# Fitting a helical minibinder to a DUF3055 family protein

The starting design is a 68-residue minibinder that lays two helices across its target, a DUF3055 family protein from Bacillaceae.

Target: MKNISYLKDEIQDAKAQFISFKGDNKRFDLVIFTSPFFSEDKIVLDLNTNKYSKLNQETIEKTSDVEHALHYNEMEADEFRLFVKPLLKSDS

Starting design: SSEEEEAKVRKALQGLVQILADLQAELAEEEDEDGEEAEEIRDEQAFIIFLINAVAKMLAELEEEQHH

In silico complex, binder last:
């Protein structure tokens, strides 16, 4: 009897939330992706710069995961956190 | 409108494809293919590829809505 074995066999989906808002110095056009593939993290993509970061409620506070990953200065990062932090809540 | 939604999804797909191309270029520059740096790049490629597939599926669904 011939046995077939799959090394990986899964079907996964993602949800995308498209968000636009204006800060004092920058217009933000973002996509926030949610998927079991990322566990508790969400992928936030900046549609204007094609920079992204994998974020959760803890890492959104970190300079490495916002200012550095998204190439935002301090003011842009503060505005980003203000609007995006509420969107990182659990949505199960 | 459906056309505006499709345009945003298409822009996201184009951005993800560009990100994947940039990651491939970074990987090609790594001296140690088995090093931690190269493995991190491959991990990023995996989730970008996942997102590309998911977004392409969203785009296909939106295109069907507009034509039916």
């Amino acid at each position: 009897m011939k046995n077939i074995s799959y090394l990986k066999d899964e079907i996964q989906d993602a949800k995308a939330q498209f968000i636009s808002f204006k800060g004092d110095n920058k217009r933000f056009d973002l996509v926030i992706f949610t998927s079991p593939f990322f566990s508790e993290d969400k992928i936030v993509l900046d549609l204007n710069t094609n920079k992204y970061s994998k974020l959760n409620q803890e890492t959104i506070e970190k300079t490495s995961d916002v200012e550095h990953a998204l190439h935002y200065n301090e003011m842009e990062a503060d505005e980003f956190r203000l609007f995006v932090k509420p969107l990182l809540k659990s949505d199960s | 409108s459906s056309e505006e939604e499709e345009a945003k999804v298409r822009k996201a797909l184009q951005g993800l494809v560009q990100i994947l191309a940039d990651l491939q270029a970074e990987l090609a520059e790594e001296e140690d293919e088995d090093g931690e740096e190269a493995e991190e790049i491959r991990d990023e490629q995996a989730f970008i590829i996942f997102l590309i597939n998911a977004v392409a599926k969203m785009l296909a669904e939106l295109e069907e809505e507009q034509h039916h």

On the binder's first helix, Lys8, Val9 and Ala12 gather around target Phe18, while Lys11, Leu16 and Ile19 cover target Leu47, Leu45, Asn50 and Tyr52. On the second, Phe47, Phe50 and Leu51 meet a hydrophobic patch that includes target Phe33, Phe37, Phe38 and Ile43, and Glu44 hydrogen-bonds to target Tyr52.

All structures and binding outcomes here are computed, and none has been measured. Each variant is made from the parent, the best design so far.

## Lysine 8 to tyrosine, alanine 12 to aspartate, methionine 58 to tyrosine

Problem: Are these substitutions harmful or helpful?

Solution: Very harmful, the prediction suggests, and no reliable pose emerges. Asp12 puts a charge where alanine touched target Phe18, a plausible cause, though either tyrosine could contribute.

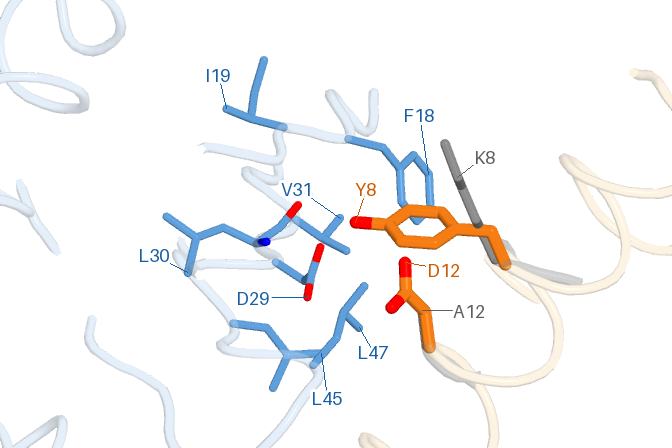
Alanine 12 to aspartate and lysine 8 to tyrosine, overlaid on the parent's pose near target Phe18, with old side chains gray, new ones orange and target residues blue. Each close-up shows one of several predicted models, with close polar atoms joined by dashes; the text goes by what most predictions agree on, which may be fewer bonds.

## Lysine 11 to glutamate, glycine 15 to proline, phenylalanine 50 to leucine

Problem: Might these changes make a weaker binder?

Solution: Yes, far weaker in prediction, with no dependable placement. Proline may disrupt the first helix, and Leu50 lacks the ring that lay against target Phe37 and Phe38.

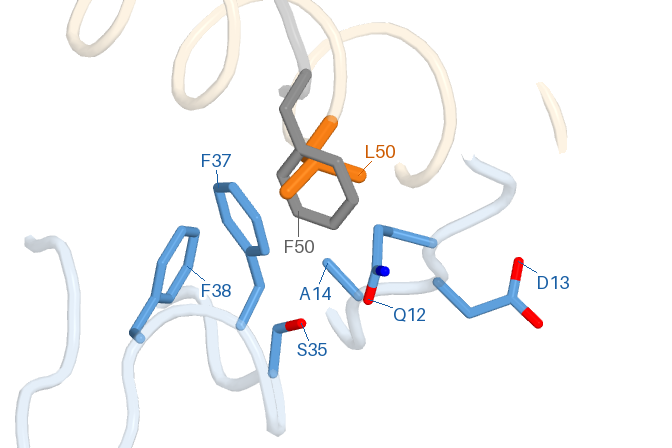
Phenylalanine 50 to leucine, near target Phe37 and Phe38.

## Lysine 8 to leucine, isoleucine 48 to tyrosine, phenylalanine 50 to leucine

Problem: Would this variant bind any differently from the parent?

Solution: Yes, much more weakly, as modelled. The binder shifts: Leu8 adds contacts with target Asp29 and Leu47, and residue 48 trades target Tyr52 for Phe38. Leu50 only grazes target Gln12, so the lost aromatic packing may outweigh the gains.

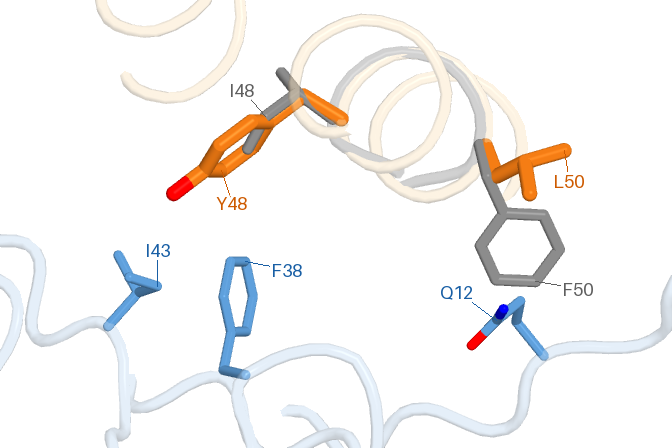
Phenylalanine 50 to leucine and isoleucine 48 to tyrosine near target Gln12 and Phe38, with the parent overlaid on the new pose.

## Leucine 16 to methionine, leucine 23 to tryptophan, phenylalanine 50 to valine

Problem: Do these substitutions strengthen or weaken the complex?

Solution: They greatly weaken the predicted complex, leaving its arrangement uncertain. Valine probably cannot span the surface Phe50 covered, though the variant also alters Leu16, which rested on target Leu45.

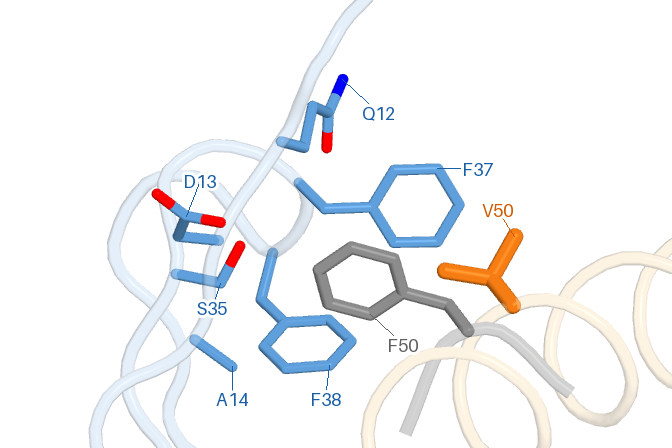
Phenylalanine 50 to valine, overlaid on the parent's pose near target Phe37 and Phe38.

## Alanine 12 to glycine

Problem: Does this variant lose affinity?

Solution: Yes, predicted affinity falls sharply, and no convincing pose remains. Glycine removes the methyl group that touched target Phe18 and may also loosen the helix.

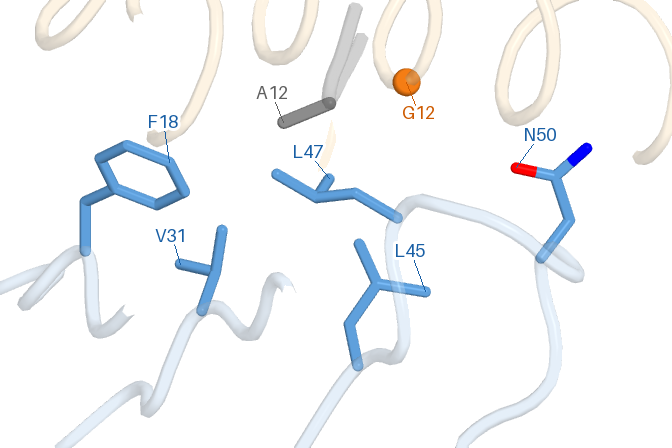
Alanine 12 to glycine, near target Phe18 and Val31.

## Valine 9 to proline, phenylalanine 50 to tyrosine, leucine 51 to methionine

Problem: Is affinity lost or gained relative to the parent?

Solution: It is lost, by computation. Pro9 still meets target Phe18. Tyr50 keeps target Phe37 and Phe38 but loses Gln12, Ala14 and Ser35, while Met51 loses target Phe38. Thinner packing may explain the decline, despite a new salt bridge from Lys8 to target Asp29.

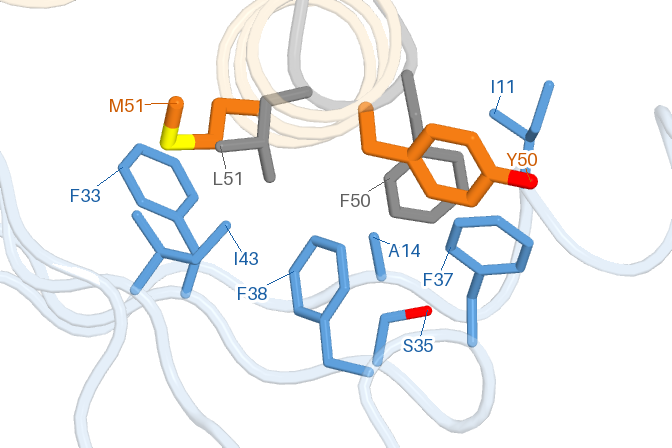
Phenylalanine 50 to tyrosine and leucine 51 to methionine, near target Phe33, Phe37 and Phe38.

## Lysine 11 to arginine, isoleucine 19 to valine, aspartate 34 to glycine

Problem: Does this combination harm or help?

Solution: It harms predicted binding severely, and the binder cannot be placed reliably. Valine shortens a side chain that reached target Asn50 and Tyr52, and Gly34 may loosen a binder loop, but their effects cannot be separated here.

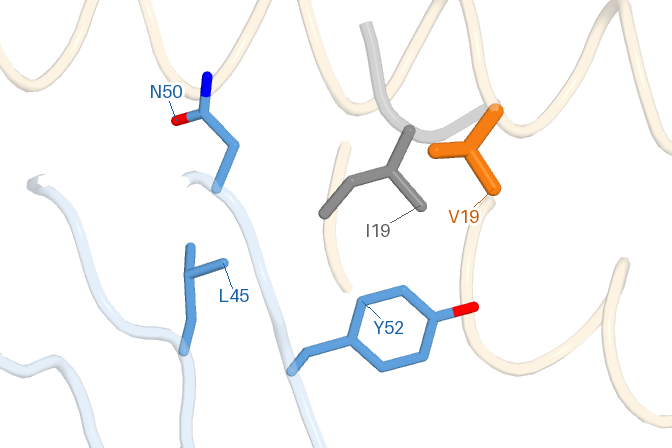
Isoleucine 19 to valine, near target Asn50 and Tyr52.

## Isoleucine 19 to leucine, isoleucine 48 to alanine, leucine 51 to isoleucine

Problem: Could this be a weaker binder?

Solution: Yes, it is expected to be far weaker, with no settled pose. All three positions stay nonpolar, which suggests that shape matters around target Tyr52 and Phe33.

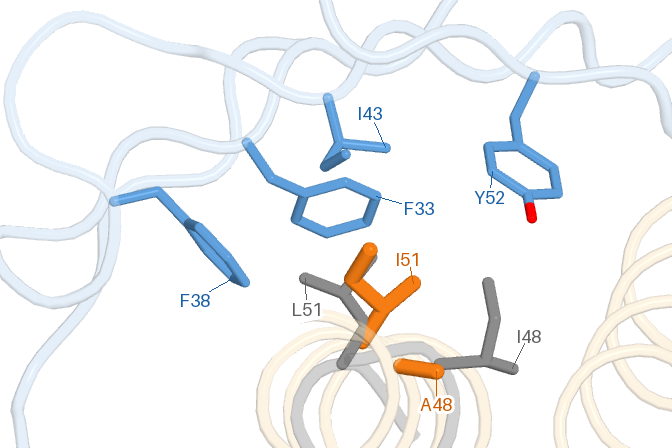
Leucine 51 to isoleucine and isoleucine 48 to alanine, near target Phe33 and Tyr52.

## Leucine 51 to glutamate

Problem: Would glutamate here change binding?

Solution: Yes, modelled binding is weaker. Residue 51 keeps target Phe33 but leaves Phe38 and Ile43 for Ala14. The binder shifts, and Glu44 loses its hydrogen bond to target Tyr52. A carboxylate probably suits this oily patch poorly.

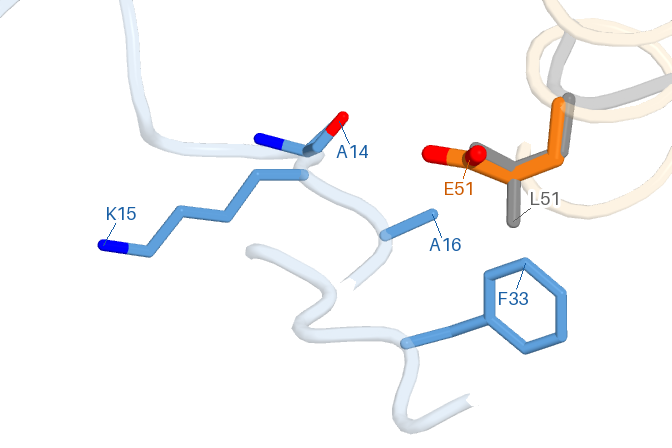
Leucine 51 to glutamate near target Ala14 and Phe33, with the parent overlaid on the new pose.

## Glycine 15 to alanine

Problem: Does alanine strengthen or weaken the complex?

Solution: Neither, in prediction. Glycine only brushed target Asn50, whereas alanine rests against target Leu45 and Asn50. The added contact brings no clear benefit, so the parent stays.

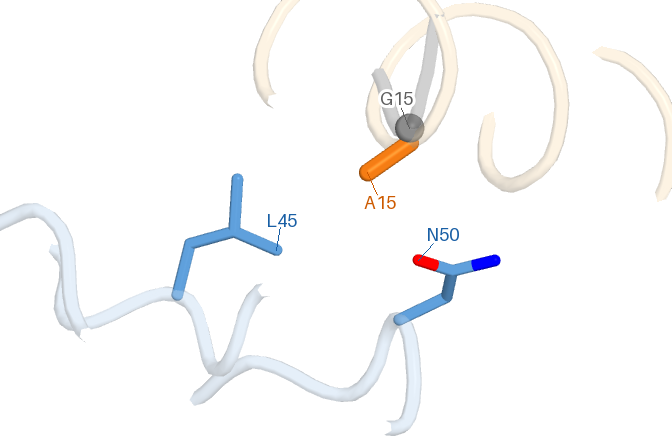
Glycine 15 to alanine, near target Leu45 and Asn50.

## Alanine 54 to leucine

Problem: Does this variant lose affinity?

Solution: Yes, the computed loss is large. Leu54 makes fuller contact with target Ala14 and Met58 gains target Phe18, while Phe47 leaves target Tyr52. These modest changes do not explain so large a drop.

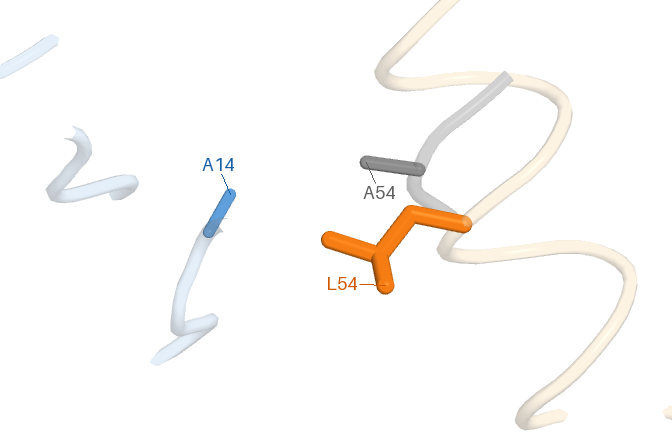
Alanine 54 to leucine, beside target Ala14.

## Lysine 11 to proline, isoleucine 48 to valine, methionine 58 to arginine

Problem: Can you tell whether affinity falls or rises?

Solution: Predicted affinity falls steeply, with no trustworthy pose. Proline may distort the helix beside target Leu47, Val48 offers less surface to target Tyr52, and arginine brings charge toward target Ala16.

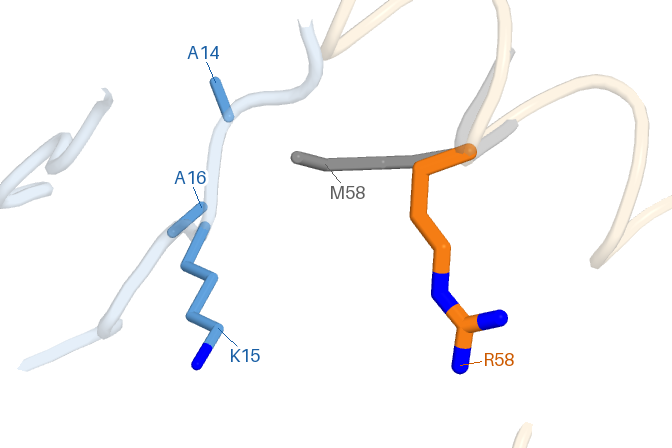
Methionine 58 to arginine, overlaid on the parent's pose near target Lys15 and Ala16.

## Methionine 58 to tryptophan

Problem: Is tryptophan harmful or helpful?

Solution: Neither, apparently, as computed. The ring keeps target Ala16 and adds Phe18, while binder Phe47 trades target Tyr52 for Lys54. There seems to be room for bulk here, but the substitution is not kept.

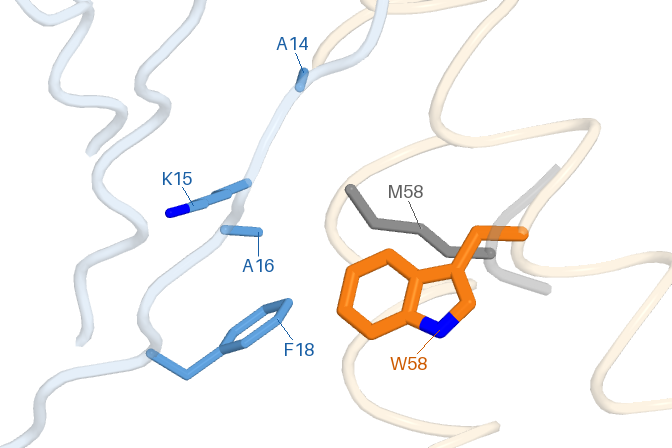
Methionine 58 to tryptophan, near target Ala16 and Phe18.

## Glycine 15 to leucine

Problem: Might leucine make this a weaker binder?

Solution: Yes, it is predicted to be weaker. Leu15 reaches target Leu47, but Ala12 loses target Phe18. Since alanine is tolerated at position 15, leucine may be large enough to disturb neighbouring packing.

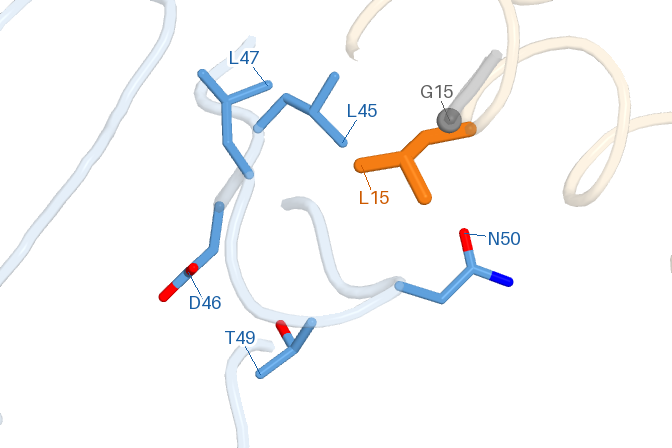
Glycine 15 to leucine, near target Leu47 and Asn50.

## Phenylalanine 47 to methionine

Problem: Would this variant bind any differently?

Solution: Yes, more strongly, as modelled. Met47 keeps target Phe38, Ile43 and Tyr52, though not Phe37. A flexible hydrophobic chain may fit among them better than a rigid ring. This variant becomes the parent.

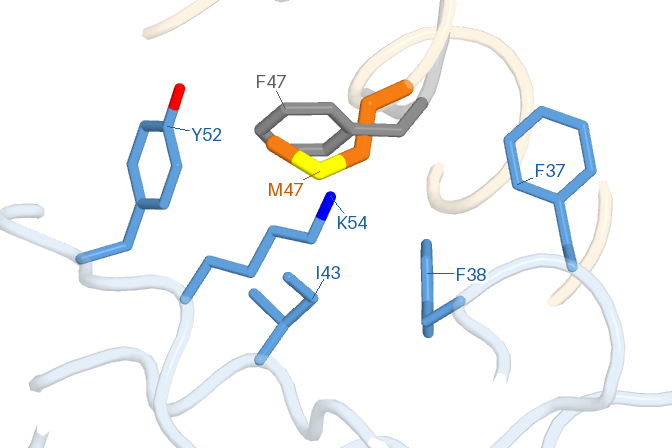
Phenylalanine 47 to methionine, near target Phe38, Ile43 and Tyr52.

## Isoleucine 19 to valine

Problem: Does valine alone strengthen or weaken the complex?

Solution: It greatly weakens the predicted complex. Residue 19 loses target Asn50 and Tyr52 and the binder shifts, taking Lys8 and Val9 off target Phe18 and Lys11 off target Leu47. In this parent, isoleucine's extra carbon seems to help seat the first helix.

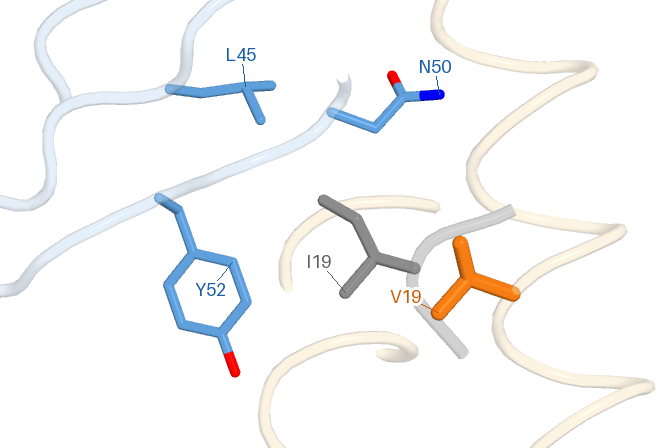
Isoleucine 19 to valine, near target Leu45, Asn50 and Tyr52.

## Lysine 8 to leucine, glycine 15 to serine, isoleucine 19 to valine

Problem: Does this variant lose affinity?

Solution: No, it gains predicted affinity. Leu8 lies against target Phe18, Ser15 hydrogen-bonds to target Asn50, and Val19 now holds target Asn50 and Tyr52. Leu16 adds target Phe33, and Gln18 adds target Asn50. Leu8, Ser15 or both may steady the helix so that valine suffices. All three substitutions pass into the new parent.

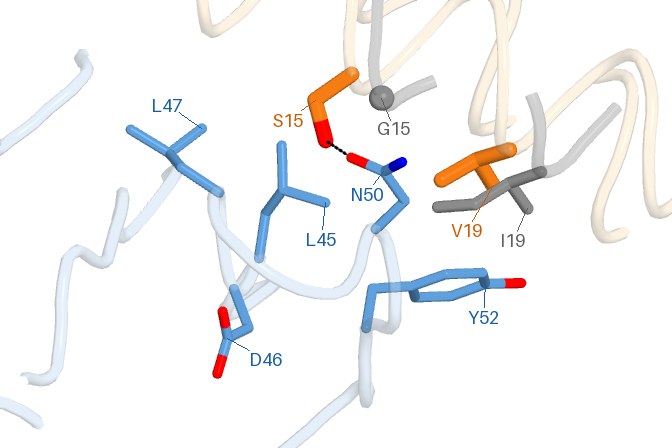
Isoleucine 19 to valine and glycine 15 to serine, near target Asn50 and Tyr52.

## Leucine 8 to proline, alanine 12 to serine, phenylalanine 50 to histidine

Problem: Is affinity lost or gained relative to this parent?

Solution: Much is lost, by computation. Pro8 still touches target Phe18, but Ser12 only skims it. His50 hydrogen-bonds to target Ser35 and keeps Phe37 and Phe38, yet loses Gln12 and Ala14. Added polarity and helix strain may both contribute.

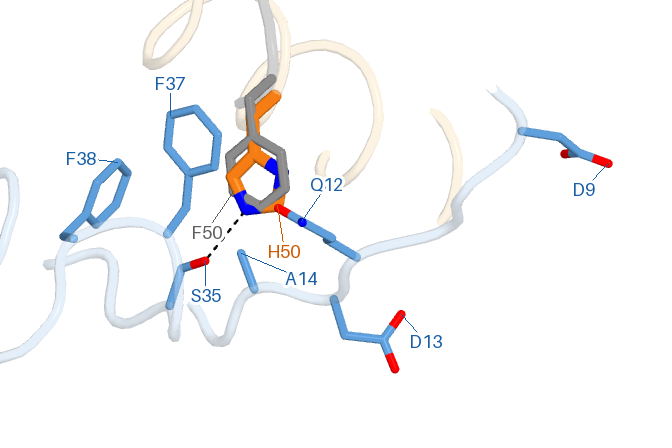
Phenylalanine 50 to histidine, near target Ser35, Phe37 and Phe38.

## Lysine 11 to arginine, glutamate 44 to aspartate, alanine 54 to valine

Problem: Are these substitutions harmful or helpful?

Solution: Neither, the prediction suggests, so the parent stays. Arg11 adds a salt bridge to target Asp29 and a hydrogen bond to target Asn48, Asp44 pairs with target Lys54, and Val54 meets target Ala14. The cost of stripping water from charges, or Ile48 losing target Tyr52, may offset these gains.

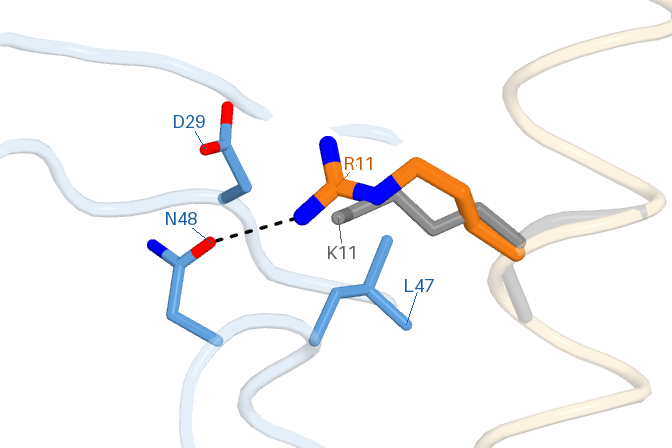
Lysine 11 to arginine, near target Asp29, Leu47 and Asn48.

## What the target wants from a binder

The best design carries lysine 8 to leucine, glycine 15 to serine, isoleucine 19 to valine and phenylalanine 47 to methionine. Its interface is confidently modelled, and its predicted binding is far better than the starting design's.

Final design: SSEEEEALVRKALQSLVQVLADLQAELAEEEDEDGEEAEEIRDEQAMIIFLINAVAKMLAELEEEQHH

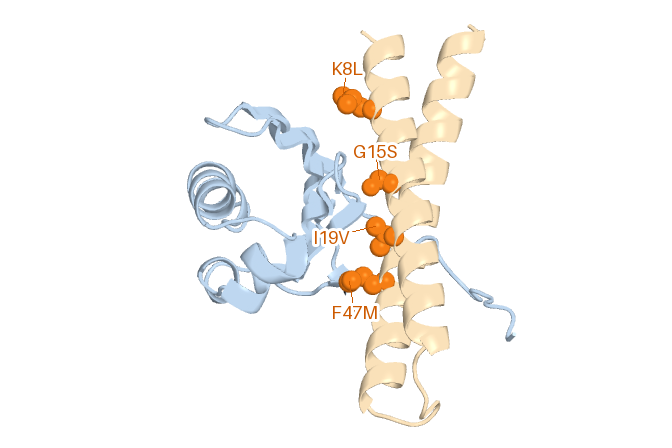
The final complex, with the target pale blue, the binder pale orange and side chains changed from the start as orange spheres.

On the first helix, the predictions favor nonpolar Leu8, Val9 and Ala12 around target Phe18, with Leu16 against target Phe33 and Leu45. Position 15 suits a small residue, such as a serine bonding to target Asn50. Position 19 needs a branched hydrophobic side chain against target Asn50 and Tyr52, with valine succeeding here only alongside Leu8 and Ser15.

On the second helix, they favor flexible Met47, aromatic Phe50 and aliphatic Leu51 over the target's phenylalanine patch, with Glu44 and Ile48 meeting target Tyr52. Every variant replacing Phe50 fares worse, although none changes it alone.

The predictions argue against glycine at binder position 12, leucine at 15 or 54, glutamate at 51 and, less directly, prolines in the first helix. Extra contacts alone do not ensure better predicted binding, so each substitution is best judged by how it fits with its neighbours.